# A nanobody at the surface of a pyridoxamine 5'-phosphate oxidase domain protein

The target is a pyridoxamine 5'-phosphate oxidase N-terminal domain-containing protein from an Omnitrophica bacterium: MNLPLAVANFLKRQSFVIVSTLDEKGRIHSSAKGIVSIDEKGNIYIIDLYKKKTFKNLQNNRTISITAVDEKRFLGFSVKGKAKIVEKKDIPEIVIKEWDKKVVERISKRLIRHVQDQKENLLHPEAKFPLPEYLIVVEPQELVDLSPQELRKV

The starting binder is a nanobody: QVQLVESGGGLVQAGGSLRLSCAASGSISNGFRMGWYRQAPGKQRELVAAIYENDFITYADSVKGRFTISRDNAKNTVYLQMNSLKPGDTAVYYCNLERFGEEDVDDYWGQGTQVTVSS

The two are predicted to dock like this:
Amino acid sequence: MNLPLAVANFLKRQSFVIVSTLDEKGRIHSSAKGIVSIDEKGNIYIIDLYKKKTFKNLQNNRTISITAVDEKRFLGFSVKGKAKIVEKKDIPEIVIKEWDKKVVERISKRLIRHVQDQKENLLHPEAKFPLPEYLIVVEPQELVDLSPQELRKV
Amino acid sequence: QVQLVESGGGLVQAGGSLRLSCAASGSISNGFRMGWYRQAPGKQRELVAAIYENDFITYADSVKGRFTISRDNAKNTVYLQMNSLKPGDTAVYYCNLERFGEEDVDDYWGQGTQVTVSS
């Protein structure tokens, strides 16, 4: 399906999303992961730093759900689709650059707040970040709007 | 700043039809959801239908198959065609616009238009 830009913008703003997959017995496994980017077709790019339960589940069952909520605004979306695993060696350079930008932005925002409270002239360190182990590419198939069906009187 | 202007409400007999309109004035980004909520006396305001910038649509279960939401991009206007109206559809209908920017979400509401369905 074609993911609305509204939903893509919402998902990209989240610090993390809940990624849900199915194990070999059909039980749900959920974990928190960051979205790297969403392309013009609505494909959702998620880098995973470890080959653990999510990786194992996706090798056997491509069914995936991406869920995020913003409790302050009572907004939420769930995207259901199919996942494709891309091995470390095959991750496109542009996706790695987008990941690096997001890591740098997160560190920079924390450092800027520290400078505003305490000191000036903090440099962004060349910190060693965990290397991505694989990429999850999600093709959206269904969008669920999780916004409340009922609202309090304004 | 966005202003929402609603029209098309009124009194109709059960089984009849009405068409609501909501025109948005001002700047609208490409990422938005626009639609309708309704509030009956003594009840909470509830979602009726919404349409996204790419024409993705969601409906409340209670109106599926009877109501149709659509939009005219050139006029920044959203329409709600309400068919097979029931007394239970009686409510004030509010237009809603949510803009999903890169940093924040802006939320706008119309003044409301009364829909009354007589049995």
């Amino acid at each position: 399906m074609n993911l609305p830009l509204a939903v893509a913008n919402f998902l990209k703003r989240q610090s993390f999303v809940i990624v849900s997959t199915l194990d070999e017995k059909g039980r749900i496994h959920s974990s928190a992961k960051g979205i790297v980017s969403i392309d013009e077709k609505g494909n959702i790019y998620i880098i995973d730093l470890y080959k653990k339960k999510t990786f194992k589940n996706l090798q056997n069952n491509r069914t995936i759900s991406i869920t995020a909520v913003d409790e302050k605004r009572f907004l939420g979306f769930s995207v259901k689709g199919k996942a494709k695993i891309v091995e470390k060696k095959d991750i496109p350079e542009i996706v790695i650059k987008e990941w690096d930008k997001k890591v740098v932005e997160r560190i920079s925002k924390r450092l800027i707040r520290h400078v505003q409270d305490q000191k000036e002239n903090l440099l962004h360190p060349e910190a060693k970040f965990p290397l991505p182990e694989y990429l999850i590419v999600v093709e959206p198939q269904e969008l669920v709007d999780l916004s409340p069906q009922e609202l309090r009187k304004v | 700043q966005v202003q929402l202007v609603e029209s098309g409400g009124g009194l109709v007999q059960a089984g009849g039809s009405l068409r609501l309109s909501c025109a948005a004035s001002g700047s609208i980004s490409n990422g938005f959801r626009m639609g309708w909520y309704r509030q009956a006396p003594g009840k909470q305001r509830e979602l009726v239908a919404a349409i996204y910038e790419n024409d993705f649509i969601t409906y409340a279960d209670s109106v599926k198959g009877r109501f149709t939401i659509s939009r005219d991009n050139a006029k920044n206007t959203v329409y709600l065609q309400m068919n097979s109206l029931k007394p239970g559809d009686t409510a004030v209908y509010y237009c809603n616009l949510e803009r999903f920017g890169e940093e924040d979400v802006d939320d706008y509401w119309g003044q409301g238009t009364q829909v009354t369905v007589s049995s």

The site includes the target's N-terminal segment and adjoining helix (Met1 to Arg13), strand residues Arg73, Leu75, Phe77, Leu143 and Asp145, and a C-terminal loop. The nanobody's binding loops, CDR1 to CDR3, cover most of this surface, while its framework meets target Gln149 and Leu151.

Numbering is sequential along each chain and follows no antibody scheme. All structures and binding effects are predicted by computation, not measured. Each variant is compared with its parent, the best design so far.

## 1. Glu53 to Gln

Glu53, in CDR2, lies against target Pro4 and Leu5 and hydrogen-bonds to the Leu5 backbone. With Gln in its place, computed binding goes down sharply, and no reliable bound structure emerges. Gln keeps the shape but removes the charge, which suggests that the exposed backbone NH groups at the start of the target helix prefer a carboxylate.

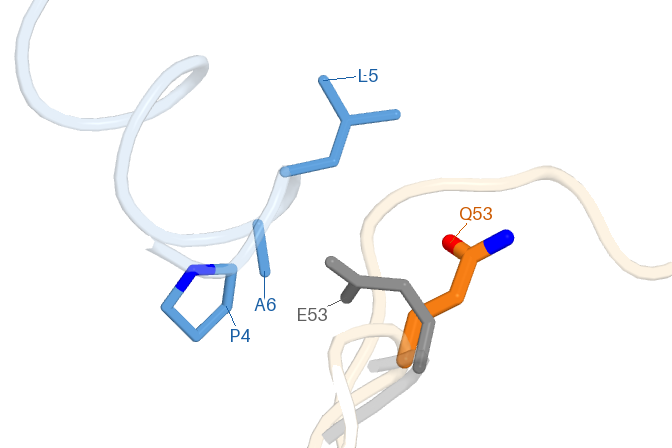
Glu53 (gray) to Gln (orange), overlaid on the parent's pose, with target Pro4, Leu5 and Ala6 in blue. In every panel, a dashed line is a polar contact in that particular model; the text counts only contacts that most of the models share.

## 2. Tyr52 to Thr, Phe100 to Met, Gly101 to Leu, Asp104 to Phe

Tyr52 contacts target Pro4, Ala6 and Phe77 and hydrogen-bonds to Asp145, while Phe100 rests on target Ala6, Phe10, Leu75 and Phe77. Gly101 grazes target Asn9 and Arg13, and Asp104 forms a salt bridge with target Arg73. The combined variant is strongly disfavored by the calculation and cannot be placed with confidence. Lost aromatic packing and charge pairing are plausible causes, but their effects cannot be separated.

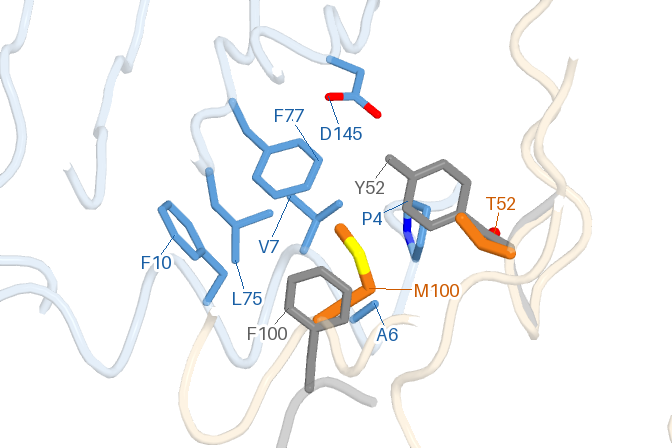
Phe100 to Met and Tyr52 to Thr on the parent's pose, near target Ala6, Phe10, Phe77 and Asp145.

## 3. Glu53 to Pro

Proline replaces the glutamate that bonds to the backbone of target Leu5. The variant is far inferior by the score, and its contacts are uncertain. Proline cannot supply that side-chain hydrogen bond and may also distort CDR2.

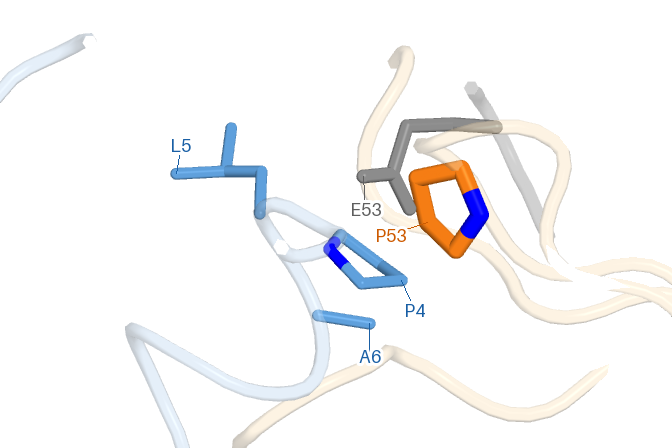
Glu53 to Pro on the parent's pose, beside target Pro4, Leu5 and Ala6.

## 4. Gly31 to Trp, Tyr52 to His, Phe100 to Leu, Asp104 to Ser

Gly31, in CDR1, brushes target Leu5 and Ala6. Tyr52 and Phe100 share target Ala6 and Phe77, and Asp104 pairs with target Arg73. Computed binding falls steeply, leaving no dependable model of the complex. Crowding by tryptophan, altered packing or the missing salt bridge could each contribute.

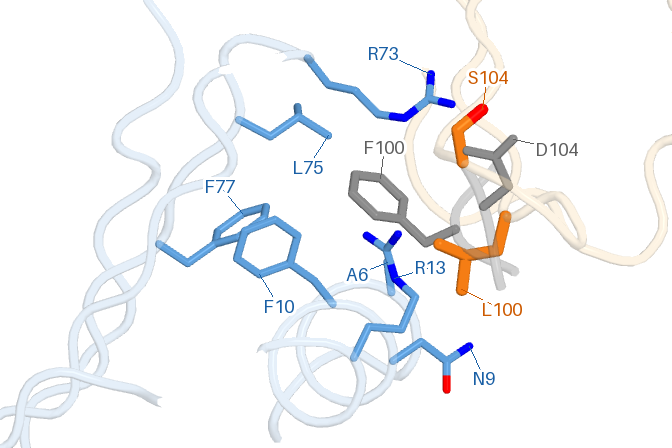
Phe100 to Leu and Asp104 to Ser on the parent's pose, near target Phe10, Arg73, Leu75 and Phe77.

## 5. Thr58 to His

Thr58, in CDR2, only just reaches target Asp145. The calculation favors histidine here, and this variant becomes the parent. His58 packs against Asp145, which binder Arg33 and Tyr52 already engage. The larger polar side chain probably fills space beside the acid that threonine leaves open.

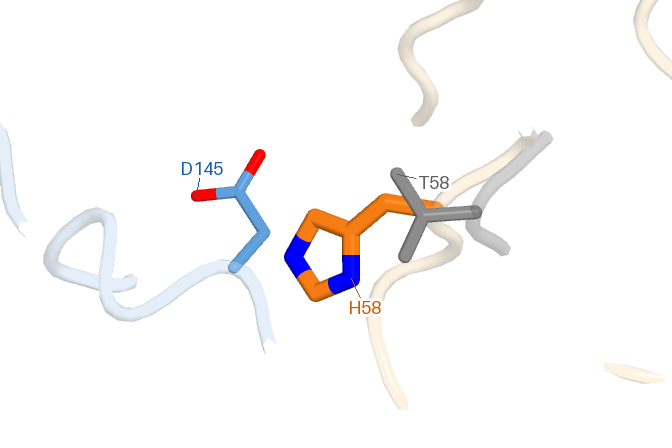
Thr58 to His beside target Asp145.

## 6. Gly101 to Thr

Gly101, in CDR3, makes glancing contact with target Asn9 and Arg13. With threonine, computed binding goes up, and Thr101 is carried forward alongside His58. Its own contacts remain slight, but neighboring Glu102 gains a salt bridge with target Lys12. The benefit may be indirect, with a less flexible loop presenting Glu102 to the helix.

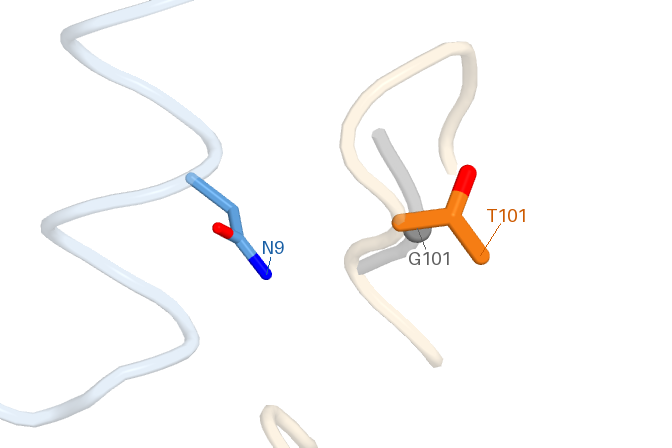
Gly101 to Thr near target Asn9.

## 7. Glu53 to Val

In the current parent, Glu53 hydrogen-bonds to the backbone of target Leu5 and Ala6. Valine is heavily disfavored by the calculation and yields no trustworthy pose. A nonpolar side chain cannot cap the helix, so this fits the inference that the position needs its carboxylate.

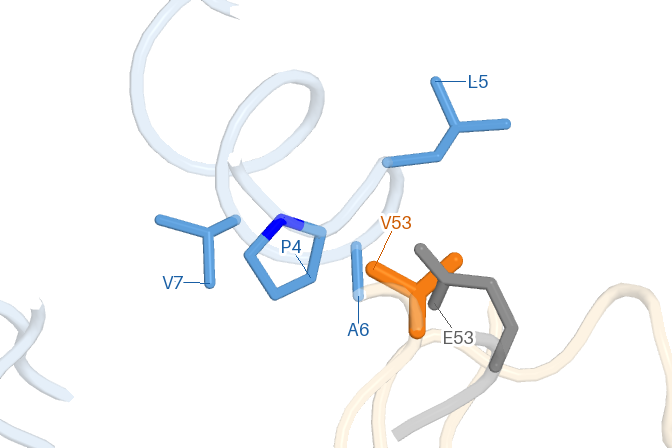
Glu53 to Val on the parent's pose, with target Pro4 through Val7.

## 8. Asn30 to Asp, Gly31 to Leu, Glu53 to Asn, Asn54 to Pro

Asn30 and Gly31 skim target Leu5, and Glu53 caps the helix. Asn54 hydrogen-bonds to the backbone of target Asn2 and lies against Pro4. By the score this variant is far inferior, and its binding geometry is unresolved. Losing Glu53 could be enough to explain the drop, so little can be concluded about the other substitutions.

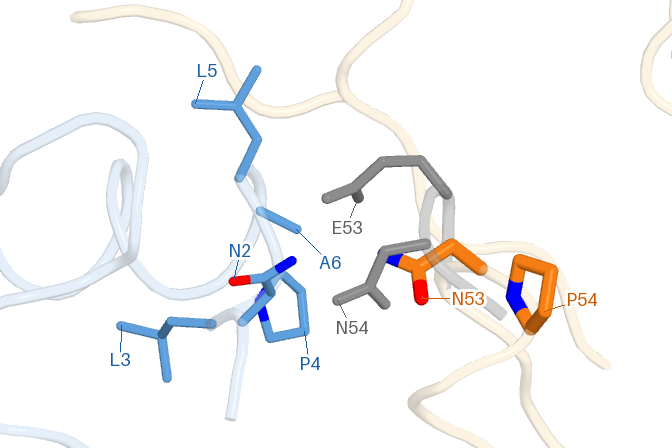
Glu53 to Asn and Asn54 to Pro on the parent's pose, with target Asn2 through Ala6.

## 9. Arg33 to Asn

Arg33, in CDR1, forms a salt bridge with target Asp145 and a hydrogen bond with Ser147. Computed binding goes far down with asparagine, and no convincing complex is predicted. The short, neutral amide presumably lacks both the reach and the charge to replace arginine.

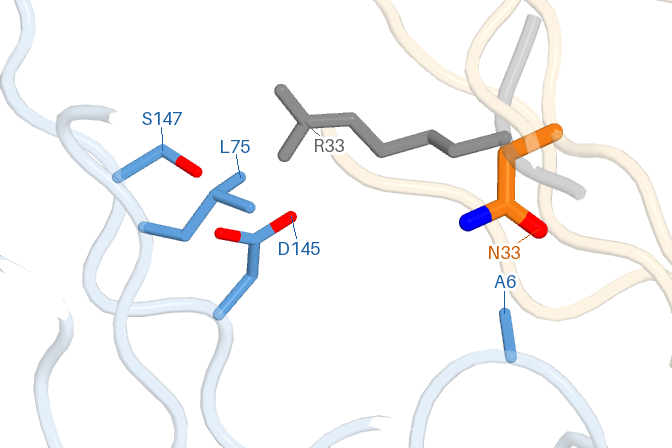
Arg33 to Asn on the parent's pose, near target Asp145 and Ser147.

## 10. Asn30 to Ser

Asn30 sits at the rim of the interface, lightly touching target Leu5. Serine leaves computed binding essentially unchanged, and the parent is retained. Ser30 makes the same marginal contact. Elsewhere, binder Glu46 no longer sits close to the like-charged target Glu150, with no evident benefit.

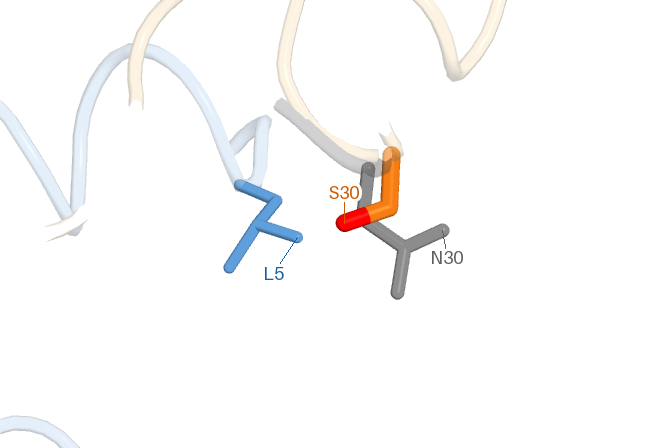
Asn30 to Ser near target Leu5.

## 11. Asn30 to Met

Methionine replaces the same asparagine beside target Leu5. The variant is level with the parent by the score and is not kept. Despite its hydrophobic length, Met30 only grazes Leu5, suggesting that this position contributes little.

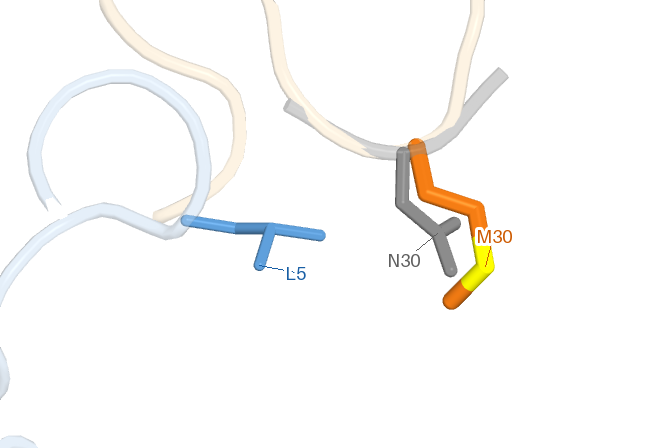
Asn30 to Met near target Leu5.

## 12. Phe32 to Met

Phe32, in CDR1, has only faint contact with target Ala6. The substitution is disfavored by the calculation. Met32 touches Ala6 just as faintly, so the contacts do not explain the loss. The ring may help support the nanobody's own loop.

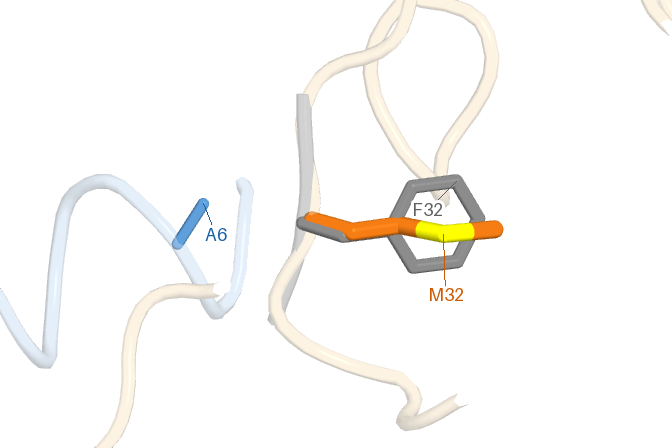
Phe32 to Met near target Ala6.

## 13. Phe56 to Ile

In the parent, Phe56 of CDR2 spans target Pro4 and Leu143. Computed binding goes down with isoleucine. Ile56 contacts target Met1 and Pro4, leaving Leu143 to binder Tyr52, and binder Arg33 loses its hydrogen bond to target Ser147. The smaller side chain seems to bridge the patch less well, shifting nearby contacts.

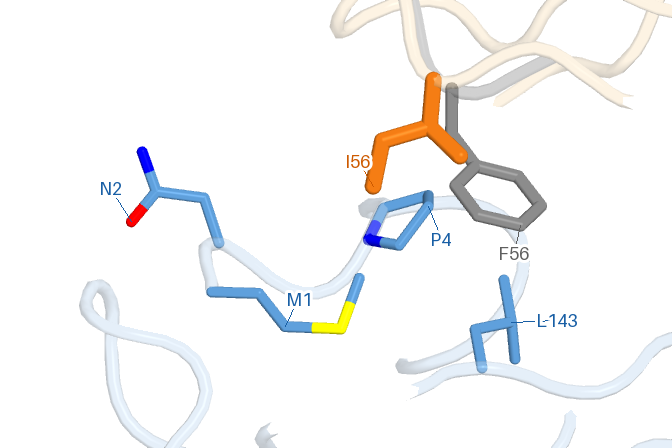
Phe56 to Ile with target Met1, Asn2, Pro4 and Leu143.

## 14. Asp106 to Glu

Asp106, in CDR3, has no persistent partner on the target. The calculation is indifferent to the substitution, and the parent stands. Glu106 keeps the charge and likewise makes no lasting contact, which probably accounts for the result.

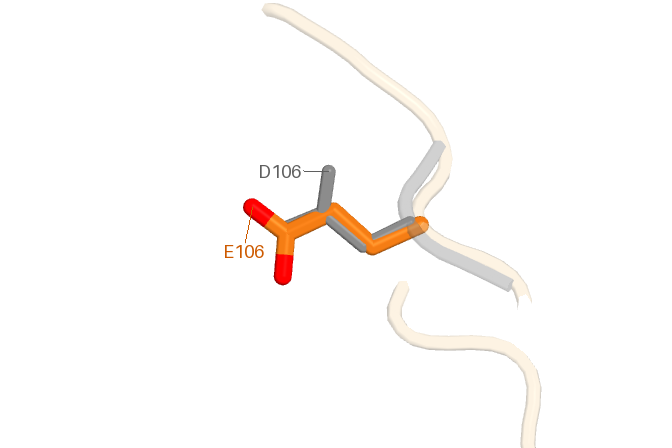
Asp106 to Glu, with no target residue near enough to be drawn.

## 15. Arg33 to Tyr

Tyrosine replaces the arginine that engages target Asp145 and Ser147. The result is much inferior by the score, with no well-defined pose. As with asparagine, the positive charge is gone, and bulk with a hydroxyl group apparently cannot compensate.

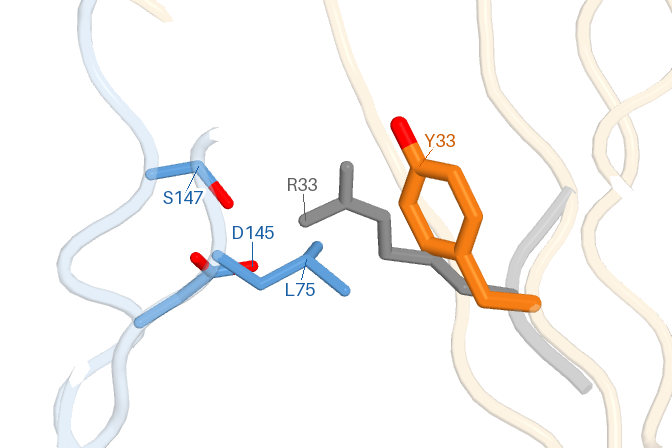
Arg33 to Tyr on the parent's pose, near target Leu75, Asp145 and Ser147.

## 16. Asn54 to His

Asn54 bonds to the backbone of target Asn2 and rests against Pro4. The calculation strongly disfavors histidine. His54 keeps the hydrogen bond but leans on Asn2 instead of Pro4. Binder Tyr52 also loses its packing with target Ala6, and binder Phe100 with target Phe77. The larger ring may push the nanobody out of its close fit.

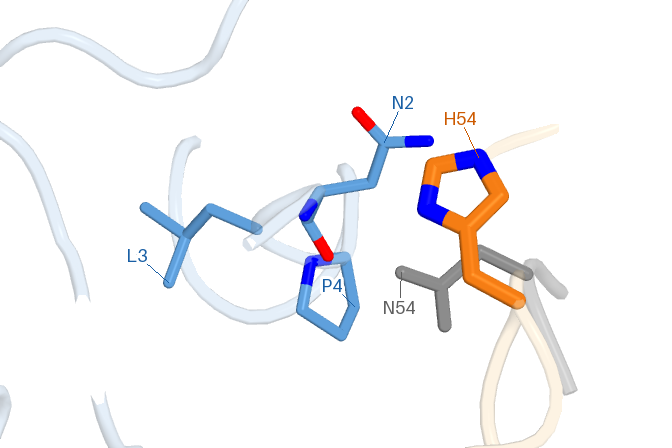
Asn54 to His with target Asn2, Leu3 and Pro4.

## 17. Asn30 to Ser, Ile57 to Thr, Arg99 to Leu, Phe100 to Ile

Asn30 brushes target Leu5, while Ile57 (CDR2) and Arg99 (CDR3) make no lasting target contact. Phe100 covers target Ala6, Phe10, Leu75 and Phe77, and its backbone hydrogen-bonds to Asn9. The variant is superior by the score, and all four substitutions are kept.

Ile100 retains the contacts with target Ala6, Phe10 and Asn9 but gives up Leu75 and Phe77. Binder Glu102 gains packing against target Asn9 and Lys12. Ser30 stays peripheral, and Thr57 and Leu99 remain without steady partners. CDR3 may settle better along the helix, but no single substitution can be credited, and Ser30 alone is neutral.

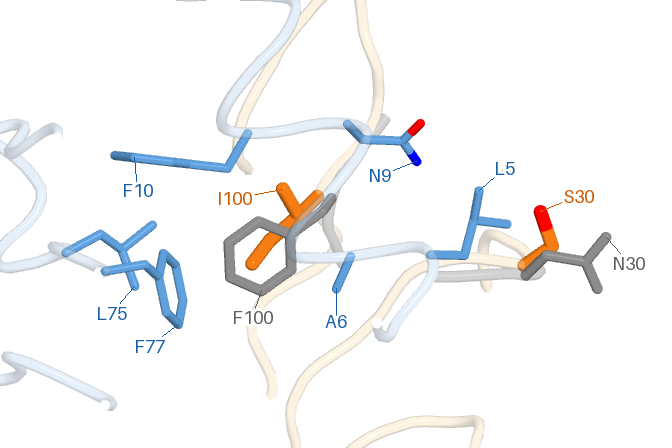
Phe100 to Ile and Asn30 to Ser, with target Leu5, Ala6, Asn9, Phe10, Leu75 and Phe77.

## What the target wants from a binder

Variant 17 is the best design, with a confidently modelled interface and predicted binding far above that of the start. It carries Ser30, Thr57, His58, Leu99, Ile100 and Thr101: QVQLVESGGGLVQAGGSLRLSCAASGSISSGFRMGWYRQAPGKQRELVAAIYENDFTHYADSVKGRFTISRDNAKNTVYLQMNSLKPGDTAVYYCNLELITEEDVDDYWGQGTQVTVSS

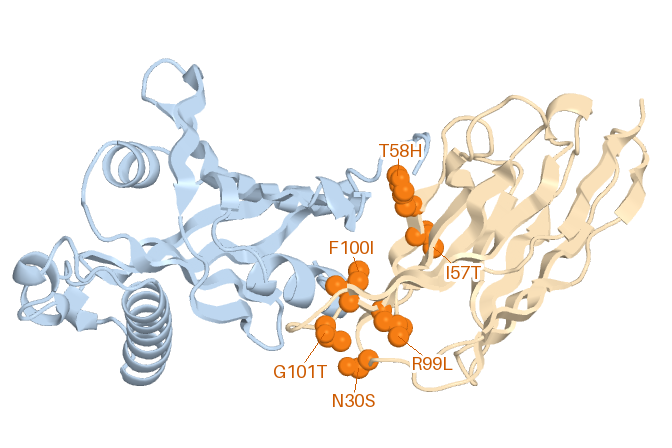
The final complex, with the target in pale blue, the binder in pale orange and the side chains that differ from the start as orange spheres.

The predictions most clearly favor keeping the binder's charged anchors: Glu53 at the start of the target helix and Arg33 against target Asp145. They also favor compact, polar Asn54 by the target's N terminus, aromatic Phe56 across target Pro4 and Leu143, His58 beside target Asp145, and the ring of Phe32. Binder Tyr52 and Asp104 keep their polar bonds to target Asp145 and Arg73, though neither is tested alone, and the framework contacts go untested.

In CDR3, the favored arrangement has a hydrophobic residue at position 100 against target Ala6 and Phe10, threonine at 101, and Glu102 paired with target Lys12. Binder positions 30 and 106 tolerate the substitutions tried. The predictions argue against removing the charge at 33 or 53, enlarging residue 54, or giving up the aromatic rings at 32 and 56.